Biochemist: The target is a putative Fis-like DNA-binding protein from Burkholderiales, possibly one domain of it: MKTDQDLSKCVRSSLENYFGHSGSDKIEGVWDMVMSCVEKAMLEVVMDKCHDNQTKAAQLLGITRNTLKKKLINHKLIGNHE

The starting design is an antibody Fv, numbered sequentially along each chain: VH: EVQLQESGPSLVKPSQTLSLTCSVTGDVDPGAAYSWIRKFPGNKLEYMGYILDDEDTLYHPSLKSRISITRDTSKNQHYLQLSSVTTEDTATYYCANRRLNYWGEGTLVTVSA VL: DIVLTQSPATLSVTPGDSVSLSCRASQSVSSSLHWYQQKSHESPRLLIKYADIRESGIPSRFSGSGSGTDFTLSINSVETEDFGMYFCQQRYDLPWTFGGGTKLEIK

Folding the sequences together gives this model.
Amino acid sequence: MKTDQDLSKCVRSSLENYFGHSGSDKIEGVWDMVMSCVEKAMLEVVMDKCHDNQTKAAQLLGITRNTLKKKLINHKLIGNHE
Amino acid sequence: EVQLQESGPSLVKPSQTLSLTCSVTGDVDPGAAYSWIRKFPGNKLEYMGYILDDEDTLYHPSLKSRISITRDTSKNQHYLQLSSVTTEDTATYYCANRRLNYWGEGTLVTVSA
Amino acid sequence: DIVLTQSPATLSVTPGDSVSLSCRASQSVSSSLHWYQQKSHESPRLLIKYADIRESGIPSRFSGSGSGTDFTLSINSVETEDFGMYFCQQRYDLPWTFGGGTKLEIK
């Protein structure tokens, strides 16, 4: 799969569809919506590939383990300290 | 590929603490995370909680005051303690990895006087 | 907590029939919905992850579909070893929750 072409097409199509259904007077927070959605999906796939090993997943993603853990908590893929 | 096996008592008296051990063998990943799940009579499954490789835990809210999940990575074991049990804690207890694609055989624990 | 409602509770079929099992979530779980089989005296077995991805080693007669709140597990041409309990599970939000199950039994 040609990642940059396919991903770009998917994001474009999804946003065009979203703008078509939502109307312009109700649209806000698009940056966070798009980036959060993409980030959560990416984390889910990578964590599955790495069998939940955060060290291997962080290396594959090119981020620190601490950064990965914060992102996983933010997306509710692991719990925070309770 | 890993194998998981639960061990511990099959009978526990009310008000006591249920203690179970999960032993992990095979291609064990020290970075793996592990879960405990139980199945009640009547086929209801409950995800009890997990423990990460850094020993951070998450517990089901209804169990939070009574549950402890710990691990000993050098022994490839993780442990469940459930305090103040009642007959409502009678269930088959499973350990699994956190992705839930490897499960132990399960052990029936009966809480009875 | 996200509640998963499975229907029907029991499904009686003859080997060779094709069947669909339903799982409905109380709120969107996107595609983070997983299916397990549990036969008598066995541990649960992961069948389908992320709504439509078959776990390694699972026969191609099993397939999943859906996103958001409505999900389906399909079994093409049920075989005798397929009878047992089927559970859905969401991993979208903590705590992770299971559905109540569907029993697939021989007619």
């Amino acid at each position: 799969m040609k990642t940059d072409q396919d991903l770009s097409k998917c994001v474009r199509s999804s946003l065009e569809n979203y703008f078509g259904h939502s109307g312009s007077d109700k649209i806000e927070g698009v940056w966070d919506m798009v980036m959060s959605c993409v980030e959560k999906a990416m984390l889910e796939v990578v964590m599955d590939k790495c069998h939940d090993n955060q060290t291997k997943a962080a290396q594959l993603l090119g981020i620190t383990r601490n950064t990965l853990k914060k992102k996983l908590i933010n997306h509710k893929l692991i719990g925070n300290h309770e | 590929e890993v194998q998981l096996q639960e061990s511990g008592p099959s009978l526990v008296k009310p008000s006591q603490t249920l203690s179970l051990t999960c032993s992990v063998t095979g291609d064990v990943d020290p970075g793996a995370a592990y879960s405990w799940i139980r199945k009640f009579p009547g086929n209801k499954l409950e995800y009890m909680g997990y423990i990460l490789d850094d020993e951070d835990t998450l517990y089901h809210p209804s169990l939070k005051s009574r549950i402890s999940i710990t691990r000993d990575t050098s022994k490839n074991q993780h442990y469940l303690q459930l305090s103040s049990v009642t007959t409502e804690d009678t269930a088959t207890y499973y350990c699994a990895n956190r992705r839930l694609n490897y499960w132990g055989e399960g052990t029936l624990v009966t809480v009875s006087a | 907590d996200i509640v998963l409602t499975q229907s029907p509770a029991t499904l009686s079929v003859t080997p060779g029939d094709s069947v669909s099992l339903s799982c409905r979530a109380s709120q969107s779980v996107s595609s983070s919905l997983h299916w397990y089989q549990q036969k008598s005296h066995e541990s649960p077995r992961l069948l389908i992850k992320y709504a439509d991805i078959r776990e390694s080693g699972i026969p191609s007669r099993f397939s999943g579909s859906g996103s958001g709140t409505d999900f389906t597990l399909s079994i093409n041409s049920v075989e005798t070893e397929d009878f047992g309990m089927y559970f859905c599970q969401q991993r979208y939000d903590l705590p992770w929750t299971f559905g109540g199950g569907t029993k697939l039994e021989i007619k």

How does it sit?

Structural biologist: All structures here are modeled, so every effect on binding is a prediction, not a measurement. VH Arg98 and Arg99, in CDR-H3, form salt bridges with target Asp52, in a loop. VH Asp53, Asp54 and Asp56, in CDR-H2, face the target's helical Arg65 and Lys69. VH Tyr50 and VL Leu94 rest against target Ile78, while VL also meets the helix bearing target Lys40, Glu44 and Asp48.

Biochemist: What happens in the first round, with VH p.Asn101His?

Structural biologist: This CDR-H3 asparagine has no stable contact with the target. With histidine, predicted affinity is higher, and this becomes the template, the design that further mutations build on. The histidine hydrogen-bonds to target Asp48, probably because it reaches farther. That seems to outweigh lost packing of VH Arg99 on target His51 and VL Lys49 on target Asp48.

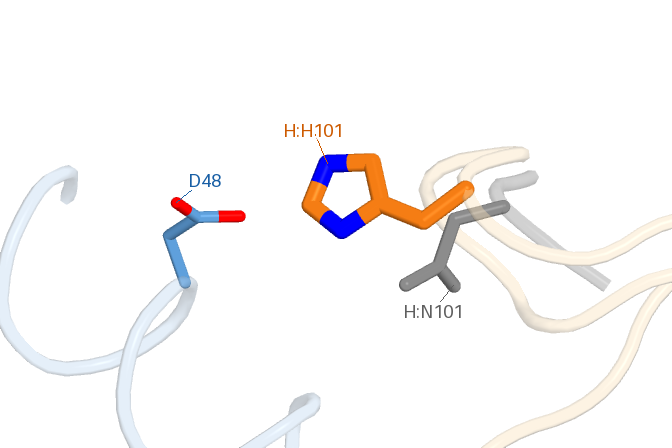
VH p.Asn101His beside target Asp48, with the old side chain gray, the new one orange and the target's residues blue. Dashes in these pictures mark polar contacts in a single prediction; the text counts only contacts that most of the models share.

Biochemist: And VH p.Ala32Pro + VH p.Tyr50Lys?

Structural biologist: Ala32 in CDR-H1 grazes target His51, and Tyr50 in CDR-H2 hydrogen-bonds to the backbone of target Gly79. Predicted binding is greatly reduced, so the template stays. The complex has no reliable placement. Proline could distort its loop, or lysine could be a poor substitute for the aromatic ring, but the effects can't be separated.

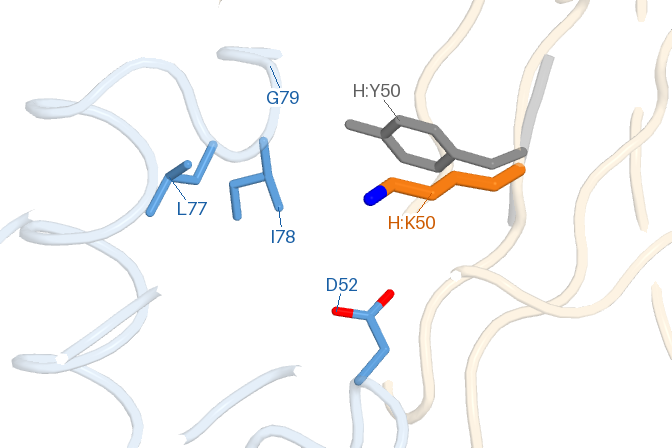
VH p.Tyr50Lys with target Asp52, Leu77, Ile78 and Gly79.

Biochemist: What about VH p.Asp29Trp + VH p.Arg99Ser?

Structural biologist: Asp29 in CDR-H1 hydrogen-bonds to target Asn53 and pairs with target Lys56. Arg99 lies against target Met47, Asp48 and Asp52, forming a salt bridge with the last. Predicted binding is improved, and both mutations enter the template.

Trp29 packs against and hydrogen-bonds to target His51, while Ser99 makes only slight contact. The backbone of VH Pro30 now bonds to target Asn53, and VL Asp93 pairs with target Lys76. At target Asp48, VL Tyr50 gains a hydrogen bond as VH His101 and VL Lys49 lose their links. The new ring contact may help, or shedding arginine's bulk may let the loops settle; neither mutation can be credited alone.

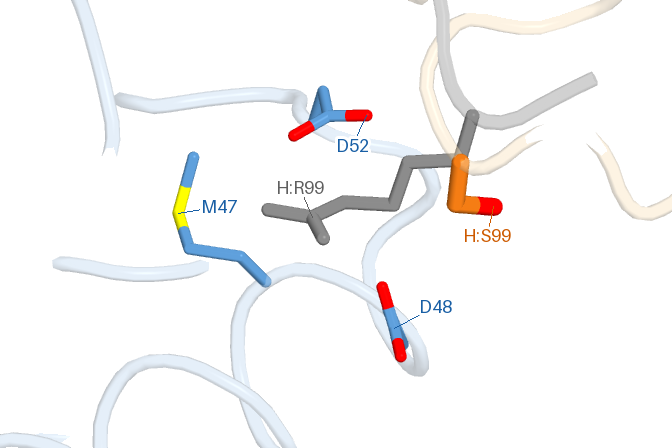
VH p.Arg99Ser with target Met47, Asp48 and Asp52.

Biochemist: How does VH p.Gly31Asn + VL p.Leu94Gln fare?

Structural biologist: Gly31 in CDR-H1 skims target His51, Asp52 and Asn53, and Leu94 in CDR-L3 packs against target Ile78. Predicted binding is essentially unchanged, and neither is kept. Both new side chains touch the target only lightly, while VH Asp53 gains packing and a hydrogen bond to the backbone of target Gln54. That might offset the lost hydrophobic contact.

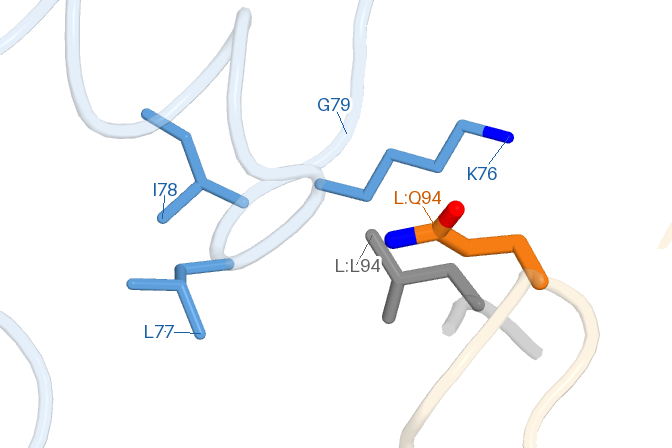
VL p.Leu94Gln with target Lys76, Leu77, Ile78 and Gly79.

Biochemist: Next is VH p.Leu58Gly + VL p.Tyr92Phe.

Structural biologist: Leu58 in CDR-H2 just brushes target Gly79. Tyr92 in CDR-L3 packs against target Lys40 and hydrogen-bonds to it through its own backbone. Predicted affinity is about the same, so the template holds. Gly58 has no lasting contact, and VL Asp93 loses its salt bridge to target Lys76. Phe92 keeps both interactions, suggesting that the hydroxyl is dispensable.

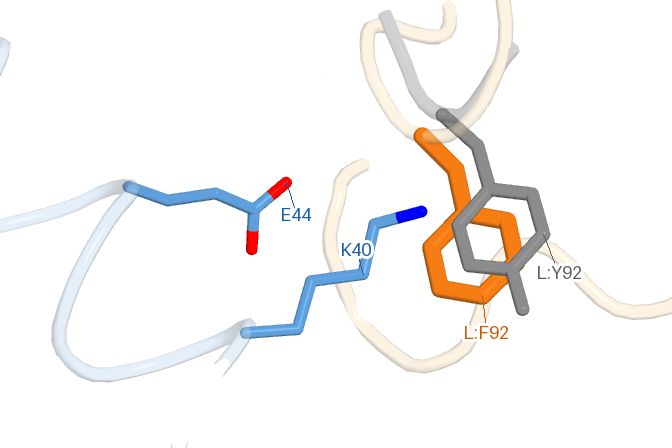
VL p.Tyr92Phe with target Lys40 and Glu44.

Biochemist: And VH p.Leu58Met by itself?

Structural biologist: The leucine has only that glancing contact with target Gly79. Predicted binding is again unchanged, and leucine stays. Methionine touches just as lightly, so this position seems peripheral. The salt bridge from VL Asp93 to target Lys76 goes again, at no evident cost.

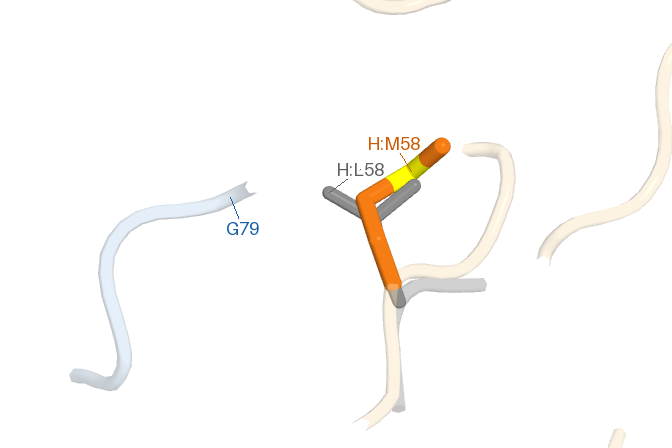
VH p.Leu58Met beside target Gly79.

Biochemist: What does VL p.Tyr92Ser do?

Structural biologist: It removes the ring that lies against target Lys40. Predicted affinity hardly moves, and the template keeps tyrosine. Serine loses the packing but retains the backbone hydrogen bond, which needs no particular side chain. The ring apparently contributes little.

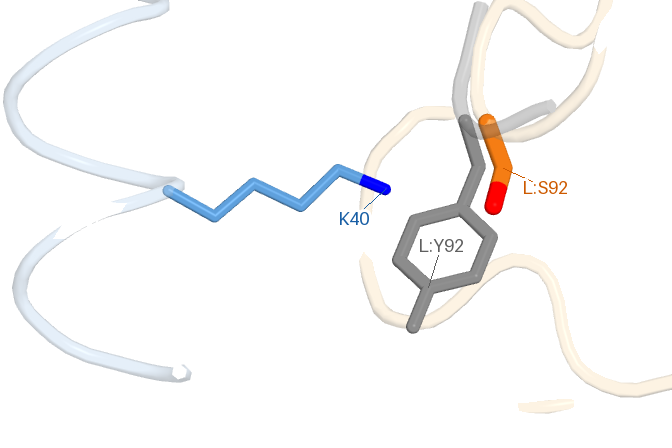
VL p.Tyr92Ser beside target Lys40.

Biochemist: What about VH p.Asp56Glu?

Structural biologist: Asp56 pairs with target Lys69 and hydrogen-bonds to target His81. This round leaves predicted binding unchanged, so it isn't carried forward. Glutamate keeps the salt bridge, though the His81 bond goes and VH Asp54 loses its own link to Lys69. One nearby carboxylate may be enough for that flexible lysine.

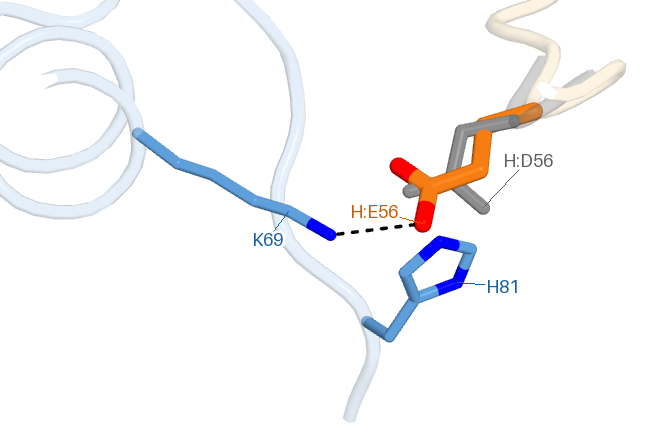
VH p.Asp56Glu with target Lys69 and His81.

Biochemist: And VH p.Trp29Ser + VH p.Asp54His?

Structural biologist: Trp29 packs against and bonds to target His51, and Asp54 forms salt bridges with target Arg65 and Lys69. Predicted affinity is much lower, and both are dropped. Ser29 bonds to target Asn53 instead, and VH Pro30 loses its bond there. His54 packs against and hydrogen-bonds to Arg65, but the salt bridges are gone, and new packing of VH Asp56 on target His81 doesn't compensate. Losing the large ring, the negative charge or both could be responsible.

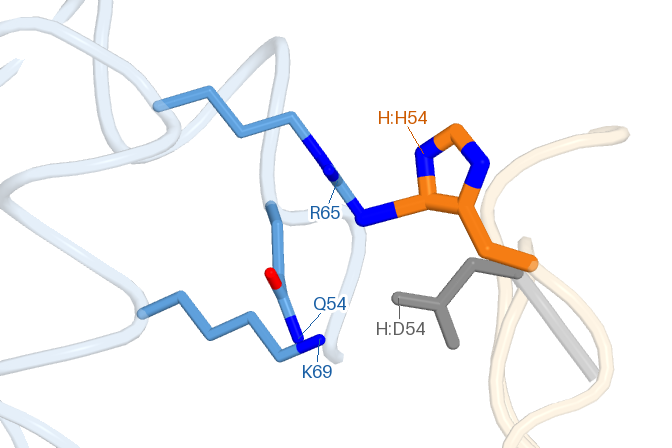
VH p.Asp54His with target Gln54, Arg65 and Lys69.

Biochemist: What happens with VH p.Arg98Tyr?

Structural biologist: Arg98 packs against target Asp52, forms a salt bridge with it and hydrogen-bonds to the backbone of target Leu77. Predicted binding is sharply reduced, so arginine stays. No dependable arrangement emerges for the complex. Arginine probably anchors the interface by tying two target loops together, and tyrosine has neither its charge nor its several hydrogen-bond donors.

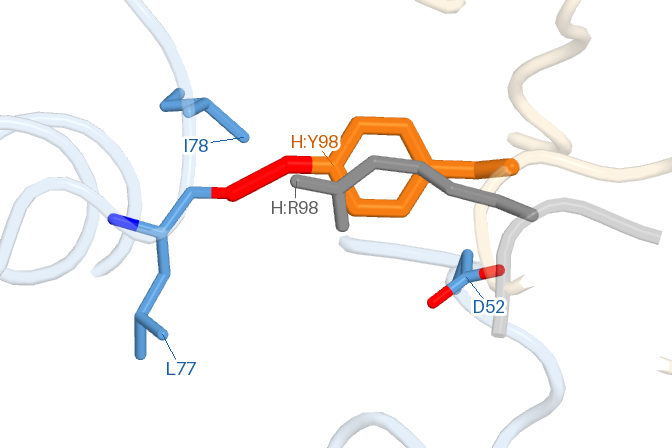
VH p.Arg98Tyr with target Asp52, Leu77 and Ile78.

Biochemist: How about VH p.Ala33Ser?

Structural biologist: Ala33 in CDR-H1 rests against target Asp52. Predicted affinity stays level, and so alanine remains. Serine bonds to the backbone of Asp52, and its own backbone bonds to that of target His51. VH Asp53 gains contacts with target Asn53 and Gln54, but VL Tyr92 lets go of target Lys40. The gains and losses may cancel.

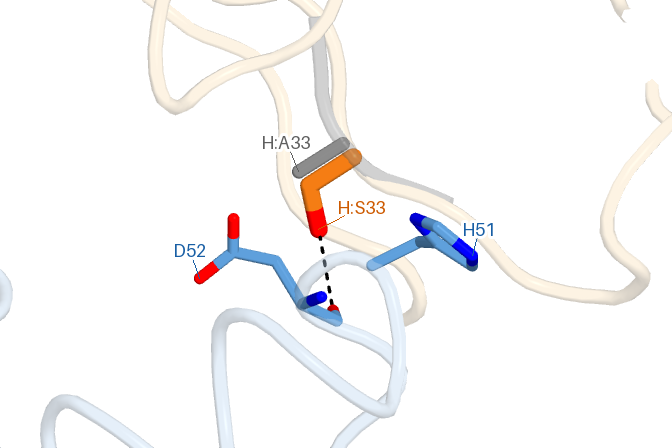
VH p.Ala33Ser with target His51 and Asp52.

Biochemist: And VH p.Asp53Glu?

Structural biologist: Asp53 hydrogen-bonds to target Gln54 and pairs with target Arg65. There is no real change in predicted binding, and the template stands. Glutamate loses both interactions and merely grazes target Asn53. They seem expendable, perhaps because VH Asp54 also serves Arg65.

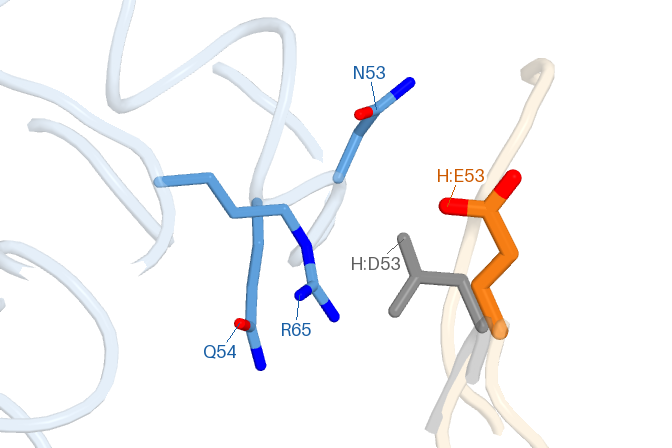
VH p.Asp53Glu with target Asn53, Gln54 and Arg65.

Biochemist: What comes of VH p.Ala33Lys + VH p.Asp54Phe?

Structural biologist: Ala33 sits against target Asp52, and Asp54 pairs with target Arg65 and Lys69. Predicted affinity is far lower, and neither is adopted. The modeled placement is too uncertain to read contacts from. Lysine may be too long for a spot that accepts alanine or serine, and phenylalanine removes a charge that suits the basic patch. Both rounds that remove this charge fare badly, but each includes another mutation.

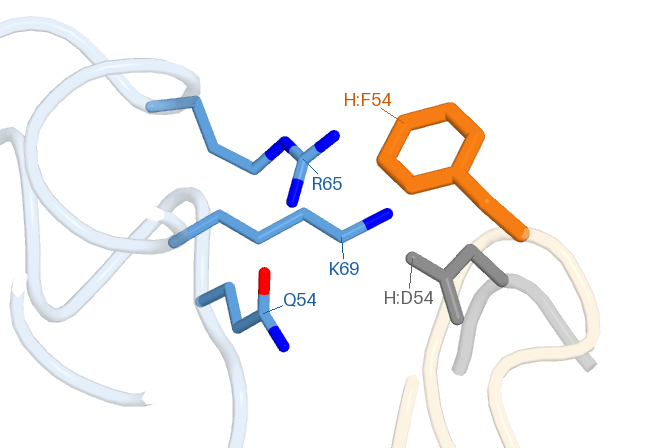
VH p.Asp54Phe with target Gln54, Arg65 and Lys69.

Biochemist: What about VL p.Tyr92Lys?

Structural biologist: Tyrosine supplies packing and a backbone hydrogen bond at target Lys40. Predicted binding is effectively unchanged, leaving the template as it is. The new lysine scarcely meets Lys40, while VH Asp53 gains packing and a bond to the backbone of target Gln54. Even the Lys40 hydrogen bond appears optional.

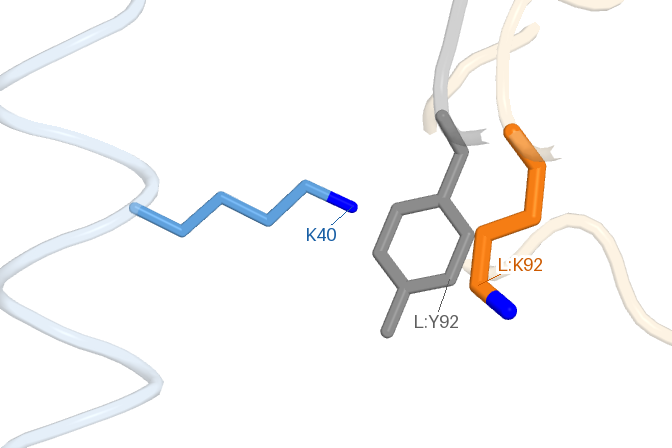
VL p.Tyr92Lys beside target Lys40.

Biochemist: And VL p.Tyr50Trp + VL p.Arg91Ser?

Structural biologist: Tyr50 in CDR-L2 packs against target Glu44 and hydrogen-bonds to its backbone and to target Asp48. Arg91 in CDR-L3 lightly touches both of those and target Leu77. Predicted affinity is higher, and the pair joins the template. Trp50 keeps the packing without the hydrogen bonds, Ser91 makes only faint contact, and VH Ser99 now bonds to Asp48. A broader ring might cover the helix better, or removing a poorly paired arginine might relieve crowding. The contacts don't settle which.

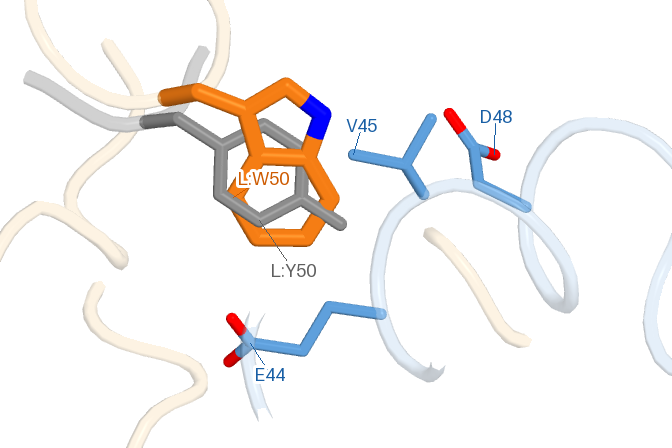
VL p.Tyr50Trp with target Glu44, Val45 and Asp48.

Biochemist: Which design is best overall?

Structural biologist: That one, carrying VH p.Asp29Trp + VH p.Arg99Ser + VH p.Asn101His + VL p.Tyr50Trp + VL p.Arg91Ser. Its modeled interface is confident, and predicted binding is greatly improved over the start: VH: EVQLQESGPSLVKPSQTLSLTCSVTGDVWPGAAYSWIRKFPGNKLEYMGYILDDEDTLYHPSLKSRISITRDTSKNQHYLQLSSVTTEDTATYYCANRSLHYWGEGTLVTVSA VL: DIVLTQSPATLSVTPGDSVSLSCRASQSVSSSLHWYQQKSHESPRLLIKWADIRESGIPSRFSGSGSGTDFTLSINSVETEDFGMYFCQQSYDLPWTFGGGTKLEIK

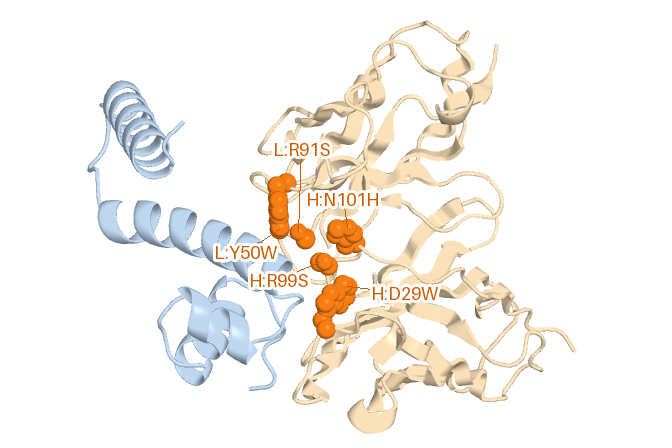
The whole final complex, with the target pale blue, the binder pale orange and side chains that differ from the start as orange spheres.

Biochemist: So what does this target want from a binder?

Structural biologist: The predictions most clearly favor arginine at VH 98, linking target Asp52 to the backbone of target Leu77. They also favor a small residue at VH 33, and acids at VH 54 and 56 facing target Arg65 and Lys69, though the need for those charges is not isolated. The best design places aromatic rings at VH 29 on target His51, VH 50 on target Ile78 and VL 50 on target Glu44, with serines at VH 99 and VL 91; the evidence for all of these comes from paired mutations. Histidine at VH 101 helps when introduced, although its bond to target Asp48 doesn't persist.

VH 58 and VL 92 accept varied side chains, and VH 53 and 56 accept either acid. Arginine need not be added wherever the target is acidic, since two improvements in predicted binding each remove one. The predictions argue against replacing VH Arg98 with tyrosine, and suggest caution with proline at VH 32, lysine at VH 33 or 50, shrinking VH Trp29 and neutralizing VH Asp54.